Fitting an antibody to a staphylococcal SprT-like protein

The site considered here, on a SprT-like protein from Staphylococcus, is mostly helical and mixes hydrophobic side chains with histidines, acids and lysines. A binder has to cover the greasy parts without stripping water from polar groups and leaving them unpartnered. Our binder is an antibody Fv.

Target sequence, possibly one domain of the protein: MNNQELQKLTESIAMNDFNQPFQHRVFFNKRLRTTGGRYMLESHHIEINPKQYETYGKQALIDIIKHELCHYFLHIEGKGYQHKD

Starting Fv: VH: DVQLQESGPSLVKPSQTLSLTCSVTGDSVRKGIWSWIRKFPGNRLEYMGYVLSRRFAGYNPSLKSRISITRDTSKNQYYLDLNSVTTEDTATYYCANLPLSYWGQGTLVTVSA VL: DIVLTQSPATLSVTPGNSVSLSCRASQSISNYLHWYQQKSHESPRLLIKAASTLESGIPSRFSGSGSGTDFTLSINSVETEDFGMYFCQQFASILLTFGGGTKLEIK

This is the structural model for those sequences.
Amino acid sequence: MNNQELQKLTESIAMNDFNQPFQHRVFFNKRLRTTGGRYMLESHHIEINPKQYETYGKQALIDIIKHELCHYFLHIEGKGYQHKD
Amino acid sequence: DVQLQESGPSLVKPSQTLSLTCSVTGDSVRKGIWSWIRKFPGNRLEYMGYVLSRRFAGYNPSLKSRISITRDTSKNQYYLDLNSVTTEDTATYYCANLPLSYWGQGTLVTVSA
Amino acid sequence: DIVLTQSPATLSVTPGNSVSLSCRASQSISNYLHWYQQKSHESPRLLIKAASTLESGIPSRFSGSGSGTDFTLSINSVETEDFGMYFCQQFASILLTFGGGTKLEIK
Repeated sequence: MNNQELQKLTESIAMNDFNQPFQHRVFFNKRLRTTGGRYMLESHHIEINPKQYETYGKQALIDIIKHELCHYFLHIEGKGYQHKD
Repeated sequence: DVQLQESGPSLVKPSQTLSLTCSVTGDSVRKGIWSWIRKFPGNRLEYMGYVLSRRFAGYNPSLKSRISITRDTSKNQYYLDLNSVTTEDTATYYCANLPLSYWGQGTLVTVSA
Repeated sequence: DIVLTQSPATLSVTPGNSVSLSCRASQSISNYLHWYQQKSHESPRLLIKAASTLESGIPSRFSGSGSGTDFTLSINSVETEDFGMYFCQQFASILLTFGGGTKLEIK
């Protein structure tokens, strides 16, 4: 899986599980050692450890993406993104 | 509009499992993040955790071995299970969405022999 | 864990006077902090989002400021309906944490 496929997967999960668009960047970072992914506070981008996907498969990748999207949407909604609830 | 309401026992004995239900109307628990929070005597608030999907939840590390948060999308409900309770678990329990903009009314649970 | 320390624990004020409530974070949380009001026997009510954004329906006498580790909730000309508990809550981490609260009471 490449970064373009990762971006599309993340955008799909955002719509399917959060009913909101993911509007920033996600990409693999091979320098991540112990964490499965991280959300960057300043740029709002997401980095994913490719070893977690390679070792544990697609479902593990999806779970990591969901975890990081929780941080992303927590911050985006907290900063004033508005959707009628 | 979104409304949340807690239900369950008001008294639980030590060593038992505290089980609460949050009923949600005006929105679906299938999407979004759904949380449990408790307020101890003395007004301290503690975030307990959340559920996002069928098998995806996150928990406060202080509760990790004792807590489970699950959902039932057919009933539009989500649940708190807190195992092995002690008198220190006496609190008012709230359900809430994330980012904590809609809260239930709260339910007082007393843990007493 | 991100620890939020609120001060003072209790603040006595005569209606009509202005007050400021402090919340300090154990690490930088940028502007990822909310303020809540909780009156007796009620659920918490969101007042201020992201350190400084007033929630819809909240009176303009409430305001928030700060960034990083040091945050302030200000109430200009306190009204009798403002007495109760005030909590700060960080959302920089998904493990949300609350401050210990400030009780605002009539002097």

None of these binders has been made or tested, so every structure and outcome is a prediction. Binder residues are marked HC for heavy chain or LC for light chain, and unmarked residues belong to the target. Numbering runs sequentially along each chain and follows no antibody scheme. Each step makes substitutions in the parent, the best design so far.

Step 1. What is the expected effect of LC Y32L + LC A92P on binding?

Prediction: likely much weaker than the parent. LC Tyr32 hydrogen-bonds to the Leu41 backbone and lies against Leu41, His75 and Lys79, while the LC Ala92 backbone bonds to His75. Leucine lacks the hydroxyl and proline may distort the loop, but the variant cannot be placed reliably enough to tell.

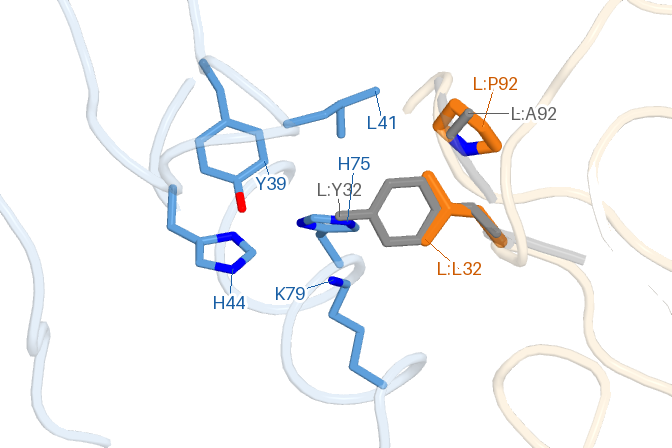
LC Y32L + LC A92P, with old side chains in gray, new ones in orange, and target residues including Leu41, His75 and Lys79 in blue. Here and below, any dashes link polar atoms that lie close in one sampled model; the description keeps to bonds found in a majority of the models.

Step 2. Is LC Y32M + LC F91N an improvement over the parent?

Prediction: no, a large step backward. LC Phe91 covers Leu74, His75 and Gly78, sharing His75 with LC Tyr32. The variant's position is uncertain, but removing both rings plausibly leaves this patch poorly covered.

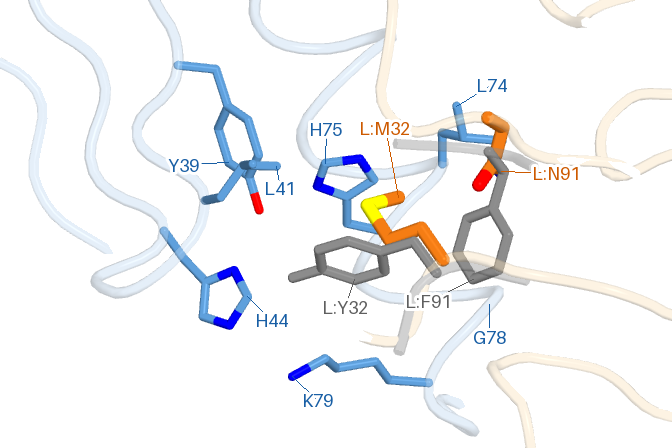
LC Y32M + LC F91N overlaid on the parent's pose, near Leu41, Leu74, His75 and Lys79.

Step 3. True or false: would HC Y50Q + HC F56D + LC S93G outperform the parent?

Prediction: false, it would fall far short. HC Tyr50 rests on Cys70, HC Phe56 on Asp63, Lys66 and His67, and LC Ser93 only grazes Leu74. No dependable complex emerges, though lost aromatic surface and a new negative charge near Asp63 are reasonable suspects.

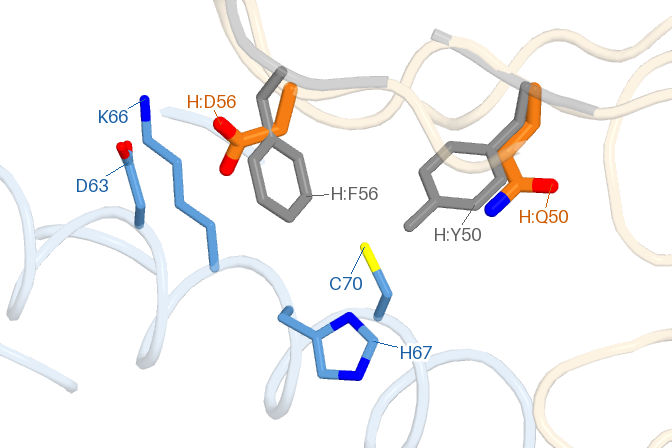
HC Y50Q + HC F56D overlaid on the parent's pose, beside Asp63, Lys66, His67 and Cys70.

Step 4. How should HC G32N + LC A92G bind relative to the parent?

Prediction: likely far less well. Both original residues hydrogen-bond through their backbones, HC Gly32 to Asp17 and LC Ala92 to His75. Adding or removing glycine changes the shapes a loop prefers, which could disturb these bonds, although the new geometry is unresolved.

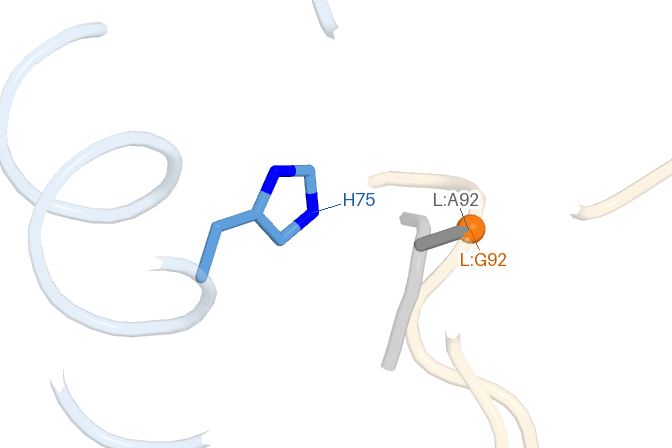
LC A92G overlaid on the parent's pose, next to His75.

Step 5. Does HC S101R + LC F91H improve on the parent?

Prediction: no, it is much worse. HC Ser101 has no lasting contact with the target, so suspicion falls on putting a more polar ring where LC Phe91 meets Leu74. The variant has no clear binding mode, and either substitution could contribute.

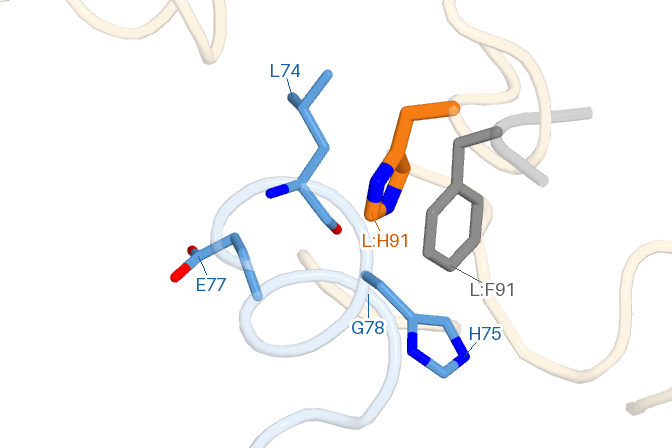
LC F91H with Leu74, His75, Glu77 and Gly78.

Step 6. True or false: would HC S101E + LC F91L bind better than the parent?

Prediction: false, it would badly underperform. Again the new contacts are uncertain. Leucine keeps the hydrophobic character of LC Phe91, so the ring's size and flat shape may matter too, but a charge at HC 101 clouds both this step and the previous one.

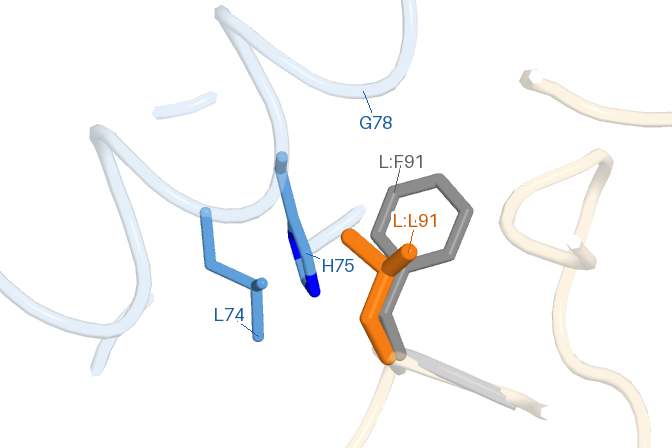
LC F91L overlaid on the parent's pose, by Leu74, His75 and Gly78.

Step 7. What binding outcome is expected from HC P99V + LC N31D?

Prediction: likely improved, and both substitutions enter the parent. HC Pro99 only brushes Glu77, whereas valine sits against Glu77 and Gly78. LC Asn31 hardly reaches Lys79, whereas the similarly sized but negative aspartate forms a salt bridge with it. Elsewhere, HC Leu52 picks up Asp17 and HC Leu98 picks up Phe73. Either substitution, or both, could explain the gain.

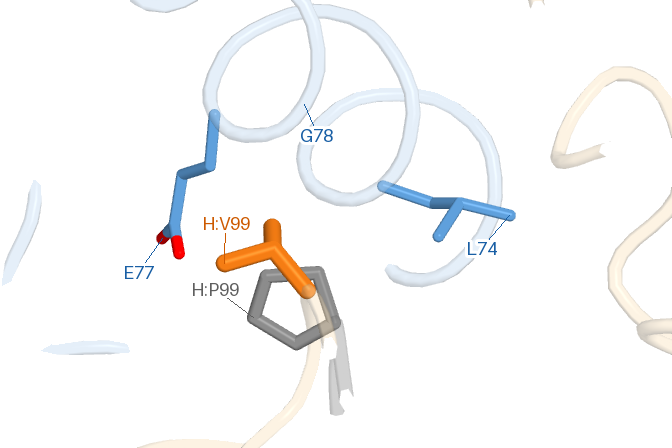
HC P99V beside Leu74, Glu77 and Gly78.

Step 8. Is HC S53D + LC D31S + LC Y32K better than this parent?

Prediction: no, a major setback. The complex cannot be modelled with confidence, but the charges look unfavorable. Lys79 loses its salt-bridge partner, and the tyrosine against it becomes another lysine. HC 53, at the fringe of Asp17 and Lys66, also turns negative.

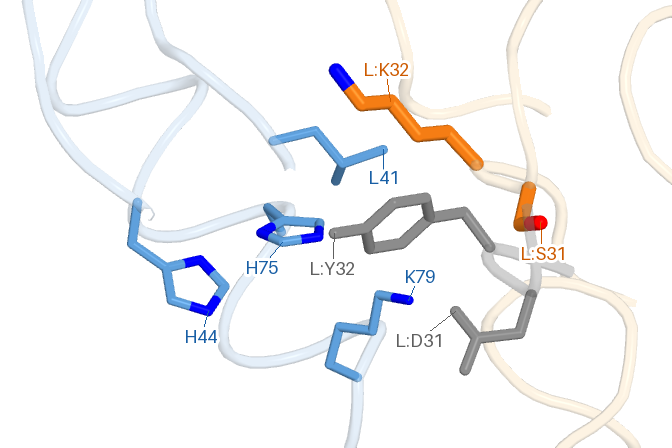
LC D31S + LC Y32K near Leu41, His44, His75 and Lys79.

Step 9. True or false: would HC G32P + HC Y50W + LC F91H beat the parent?

Prediction: false, it would underperform. HC Pro32, which has no backbone NH, touches Phe18 but loses the hydrogen bond to Asp17. HC Trp50 still meets Cys70. LC His91 keeps the backbone bond to His75 but gives up the packing that phenylalanine has in this parent with His75 and Lys79. Contacts elsewhere with Asn19, Lys66 and Phe73 also go, and a new one with Leu41 apparently cannot compensate.

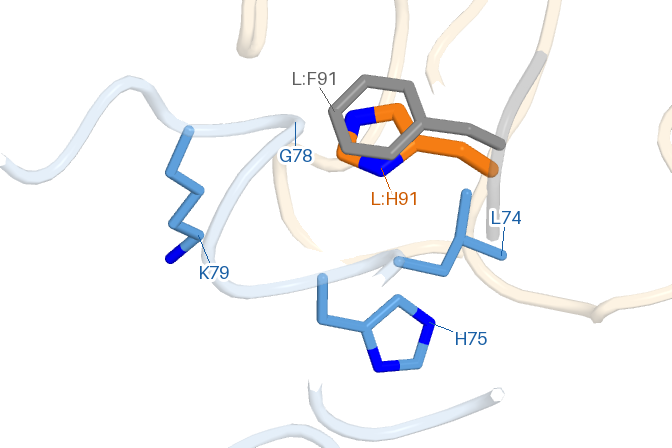
LC F91H among Leu74, His75, Gly78 and Lys79.

Step 10. How is HC L52F + LC Y32F + LC F91Y expected to compare with the parent?

Prediction: likely severely impaired. HC Phe52 adds Cys70, LC Phe32 adds Leu41, and LC Tyr91 trades Lys79 packing for a hydrogen bond to the Gly78 backbone. Meanwhile HC Tyr50 leaves Cys70, HC Phe56 leaves His67 and HC Leu98 leaves Phe73. Extra bulk may displace these neighbors, though the contacts do not fully explain so large a drop.

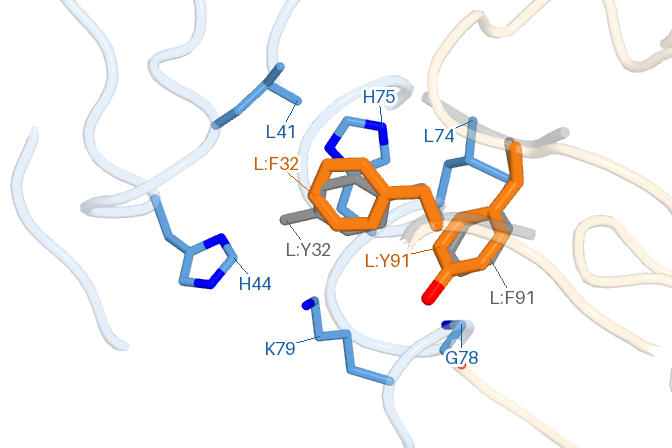
LC Y32F + LC F91Y with Leu41, Leu74, His75, Gly78 and Lys79.

Step 11. Is HC L52T + LC S93I an advance on the parent?

Prediction: no, a step backward. HC Leu52 spans Asp17, Phe18 and Lys66, while the shorter threonine reaches only Phe18. LC Ile93 stays as peripheral as the serine it replaces. Among other shifts, the backbone bond from HC Gly32 to Asp17 disappears, suggesting a looser fit on the heavy-chain side.

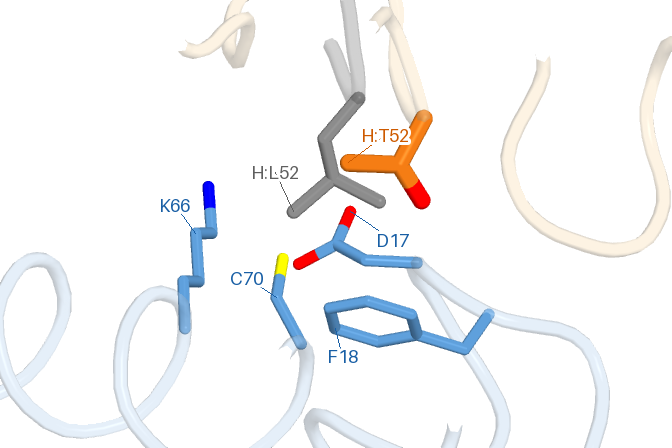
HC L52T facing Asp17, Phe18, Lys66 and Cys70.

Step 12. True or false: would HC L98W + LC F91S + LC S93T outperform the parent?

Prediction: false, it would do far worse. HC Leu98 and LC Phe91 both press against Leu74, with LC Ser93 at its edge. Enlarging one and shrinking the other could create both crowding and a cavity, but there is no trustworthy structure to check.

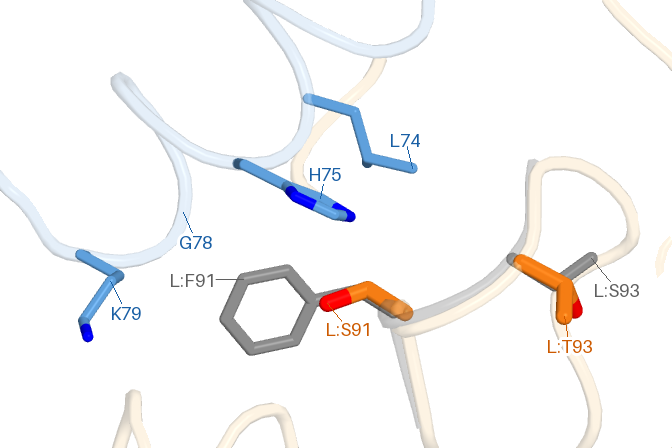
LC F91S + LC S93T overlaid on the parent's pose, near Leu74, His75, Gly78 and Lys79.

Step 13. What should HC G32Y + HC F56L + LC D31W do to binding?

Prediction: likely weaken it greatly. The substitutions remove the Lys79 salt bridge, take away the ring over Asp63, Lys66 and His67, and add bulk where glycine approaches Asp17. With the variant's placement in doubt, none can be singled out.

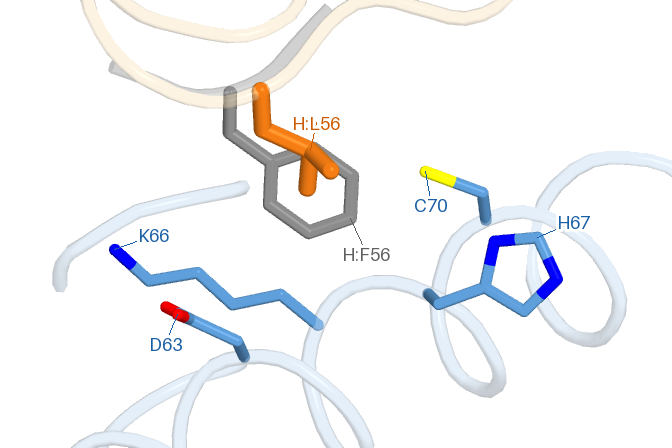
HC F56L alongside Asp63, Lys66, His67 and Cys70.

Step 14. Is HC K31T + LC K49R an improvement over the parent?

Prediction: yes, and both are carried forward. HC Thr31 keeps the contacts with Asp17 and Asn19 and exchanges Asn16 for Phe18, a plausible partner for its methyl group. In the framework, LC Lys49 only skims Gly78 and Gly80. Arginine there hydrogen-bonds to the backbones of Glu77 and Gly78 and lies along Gly78 and Lys79. Its branched, positive tip probably suits the exposed carbonyls at the end of a helix, though its share of the gain is unknown.

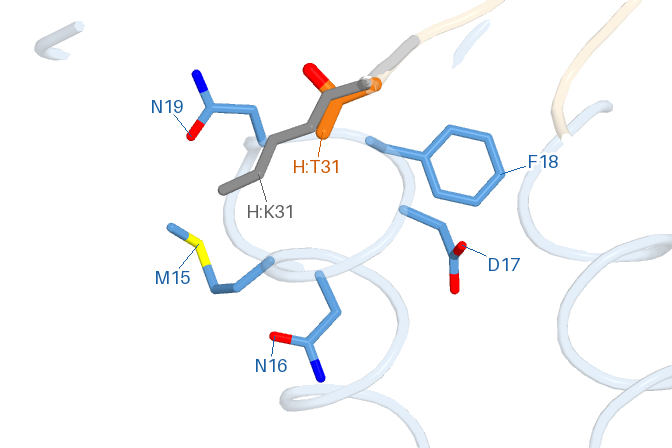
HC K31T beside Asn16, Asp17, Phe18 and Asn19.

Step 15. True or false: would LC R49W + LC I94W bind better than this parent?

Prediction: false, it would trail by a wide margin. Tryptophan cannot reproduce arginine's bonding to Glu77 and Gly78, and it may be too large where LC Ile94 meets His71 and Leu74. The modelling yields no convincing arrangement for the variant.

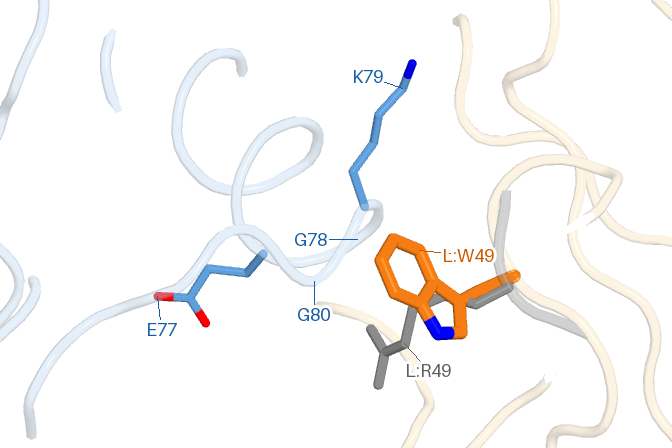
LC R49W overlaid on the parent's pose, by Glu77, Gly78, Lys79 and Gly80.

Step 16. What is the expected outcome of LC S30A + LC F91Y relative to the parent?

Prediction: likely impaired. LC Ala30 loses only a glancing contact with Glu42. LC Tyr91 retains most of phenylalanine's interactions but again lets go of Lys79, while LC Ile94 gains Cys70. The added hydroxyl may fit poorly, though these small changes leave the cause unclear.

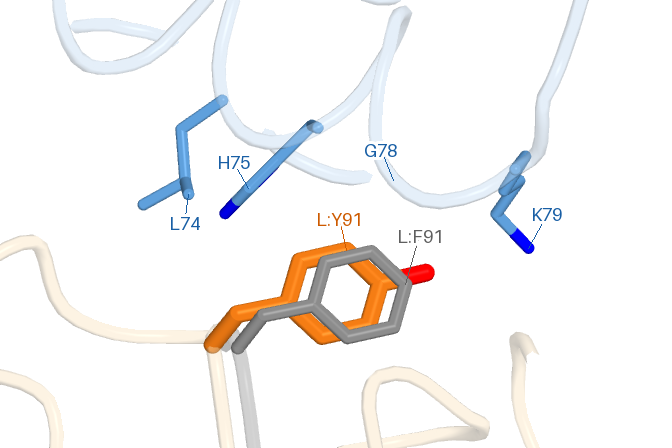
LC F91Y with Leu74, His75, Gly78 and Lys79.

Step 17. Does HC I33V + LC A92K + LC I94M improve on the parent?

Prediction: yes, and all three join the parent. LC Lys92 keeps alanine's backbone bond to His75, adds one to His71 and reaches Leu41. LC Met94 holds His71 and Leu74 and extends to Cys70, perhaps because an unbranched chain follows the helix surface more easily. HC Val33 stays on Phe18 but releases Cys70. The gain belongs to the combination.

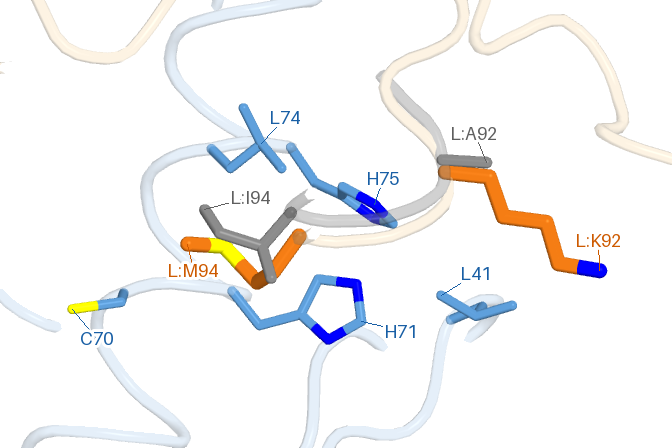
LC A92K + LC I94M near Leu41, Cys70, His71, Leu74 and His75.

Step 18. True or false: would HC L52M + LC H34S outperform this parent?

Prediction: false, it would underperform. HC Met52 keeps leucine's partners and adds Cys70, and HC Val99 gains Leu74. However, the small LC Ser34 loses histidine's contact with Gly78. That gap, or the cost of ordering a flexible methionine, may outweigh the additions.

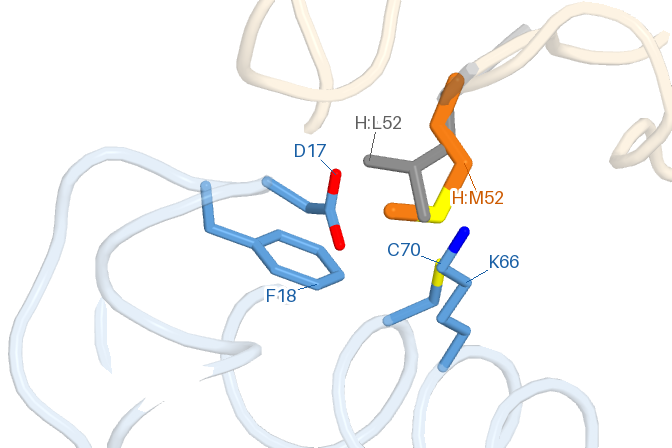
HC L52M with Asp17, Phe18, Lys66 and Cys70.

The best design is the one from step 17, carrying HC K31T + I33V + P99V and LC N31D + K49R + A92K + I94M. It is predicted to bind far better than the starting Fv, and its interface is modelled with confidence.

Final Fv: VH: DVQLQESGPSLVKPSQTLSLTCSVTGDSVRTGVWSWIRKFPGNRLEYMGYVLSRRFAGYNPSLKSRISITRDTSKNQYYLDLNSVTTEDTATYYCANLVLSYWGQGTLVTVSA VL: DIVLTQSPATLSVTPGNSVSLSCRASQSISDYLHWYQQKSHESPRLLIRAASTLESGIPSRFSGSGSGTDFTLSINSVETEDFGMYFCQQFKSMLLTFGGGTKLEIK

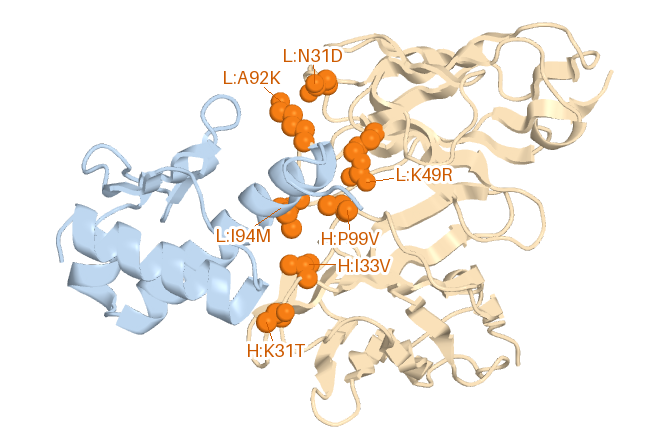
The whole final complex, with the target in pale blue, the binder in pale orange and side chains that differ from the start as orange spheres.

Because every step changes several residues, the lessons for single positions are inferences. The predictions favor close hydrophobic coverage of the helix from Cys70 to His75. HC Leu98, LC Phe91, LC Met94 and LC Leu96 gather around Leu74, with HC Tyr50 on Cys70 and LC Tyr32 on His75. Earlier in that helix, the ring of HC Phe56 covers Asp63, Lys66 and His67. Around Asp17 and Phe18, the favored side chains are modest in size: HC Thr31, HC Val33 and HC Leu52, with HC Gly32 supplying a backbone hydrogen bond.

The predictions also favor specific partners for the polar groups. These are an acid at LC 31 for Lys79, arginine at LC 49 for the Glu77 and Gly78 backbones, and a tyrosine hydroxyl at LC 32 for the Leu41 backbone. HC Val99 and LC His34 fill in around Gly78, and LC Lys92 reaches Leu41 while its backbone bonds to His71 and His75.

They disfavor designs that replace LC Phe91, LC Tyr32, HC Gly32 or HC Leu52, even when the change looks conservative. The same goes for designs that remove the HC Phe56 ring, drop the Lys79 salt bridge or add tryptophan at the positions tried. The predicted gains come mostly from engaging marginal positions while leaving the aromatic contacts and backbone bonds in place.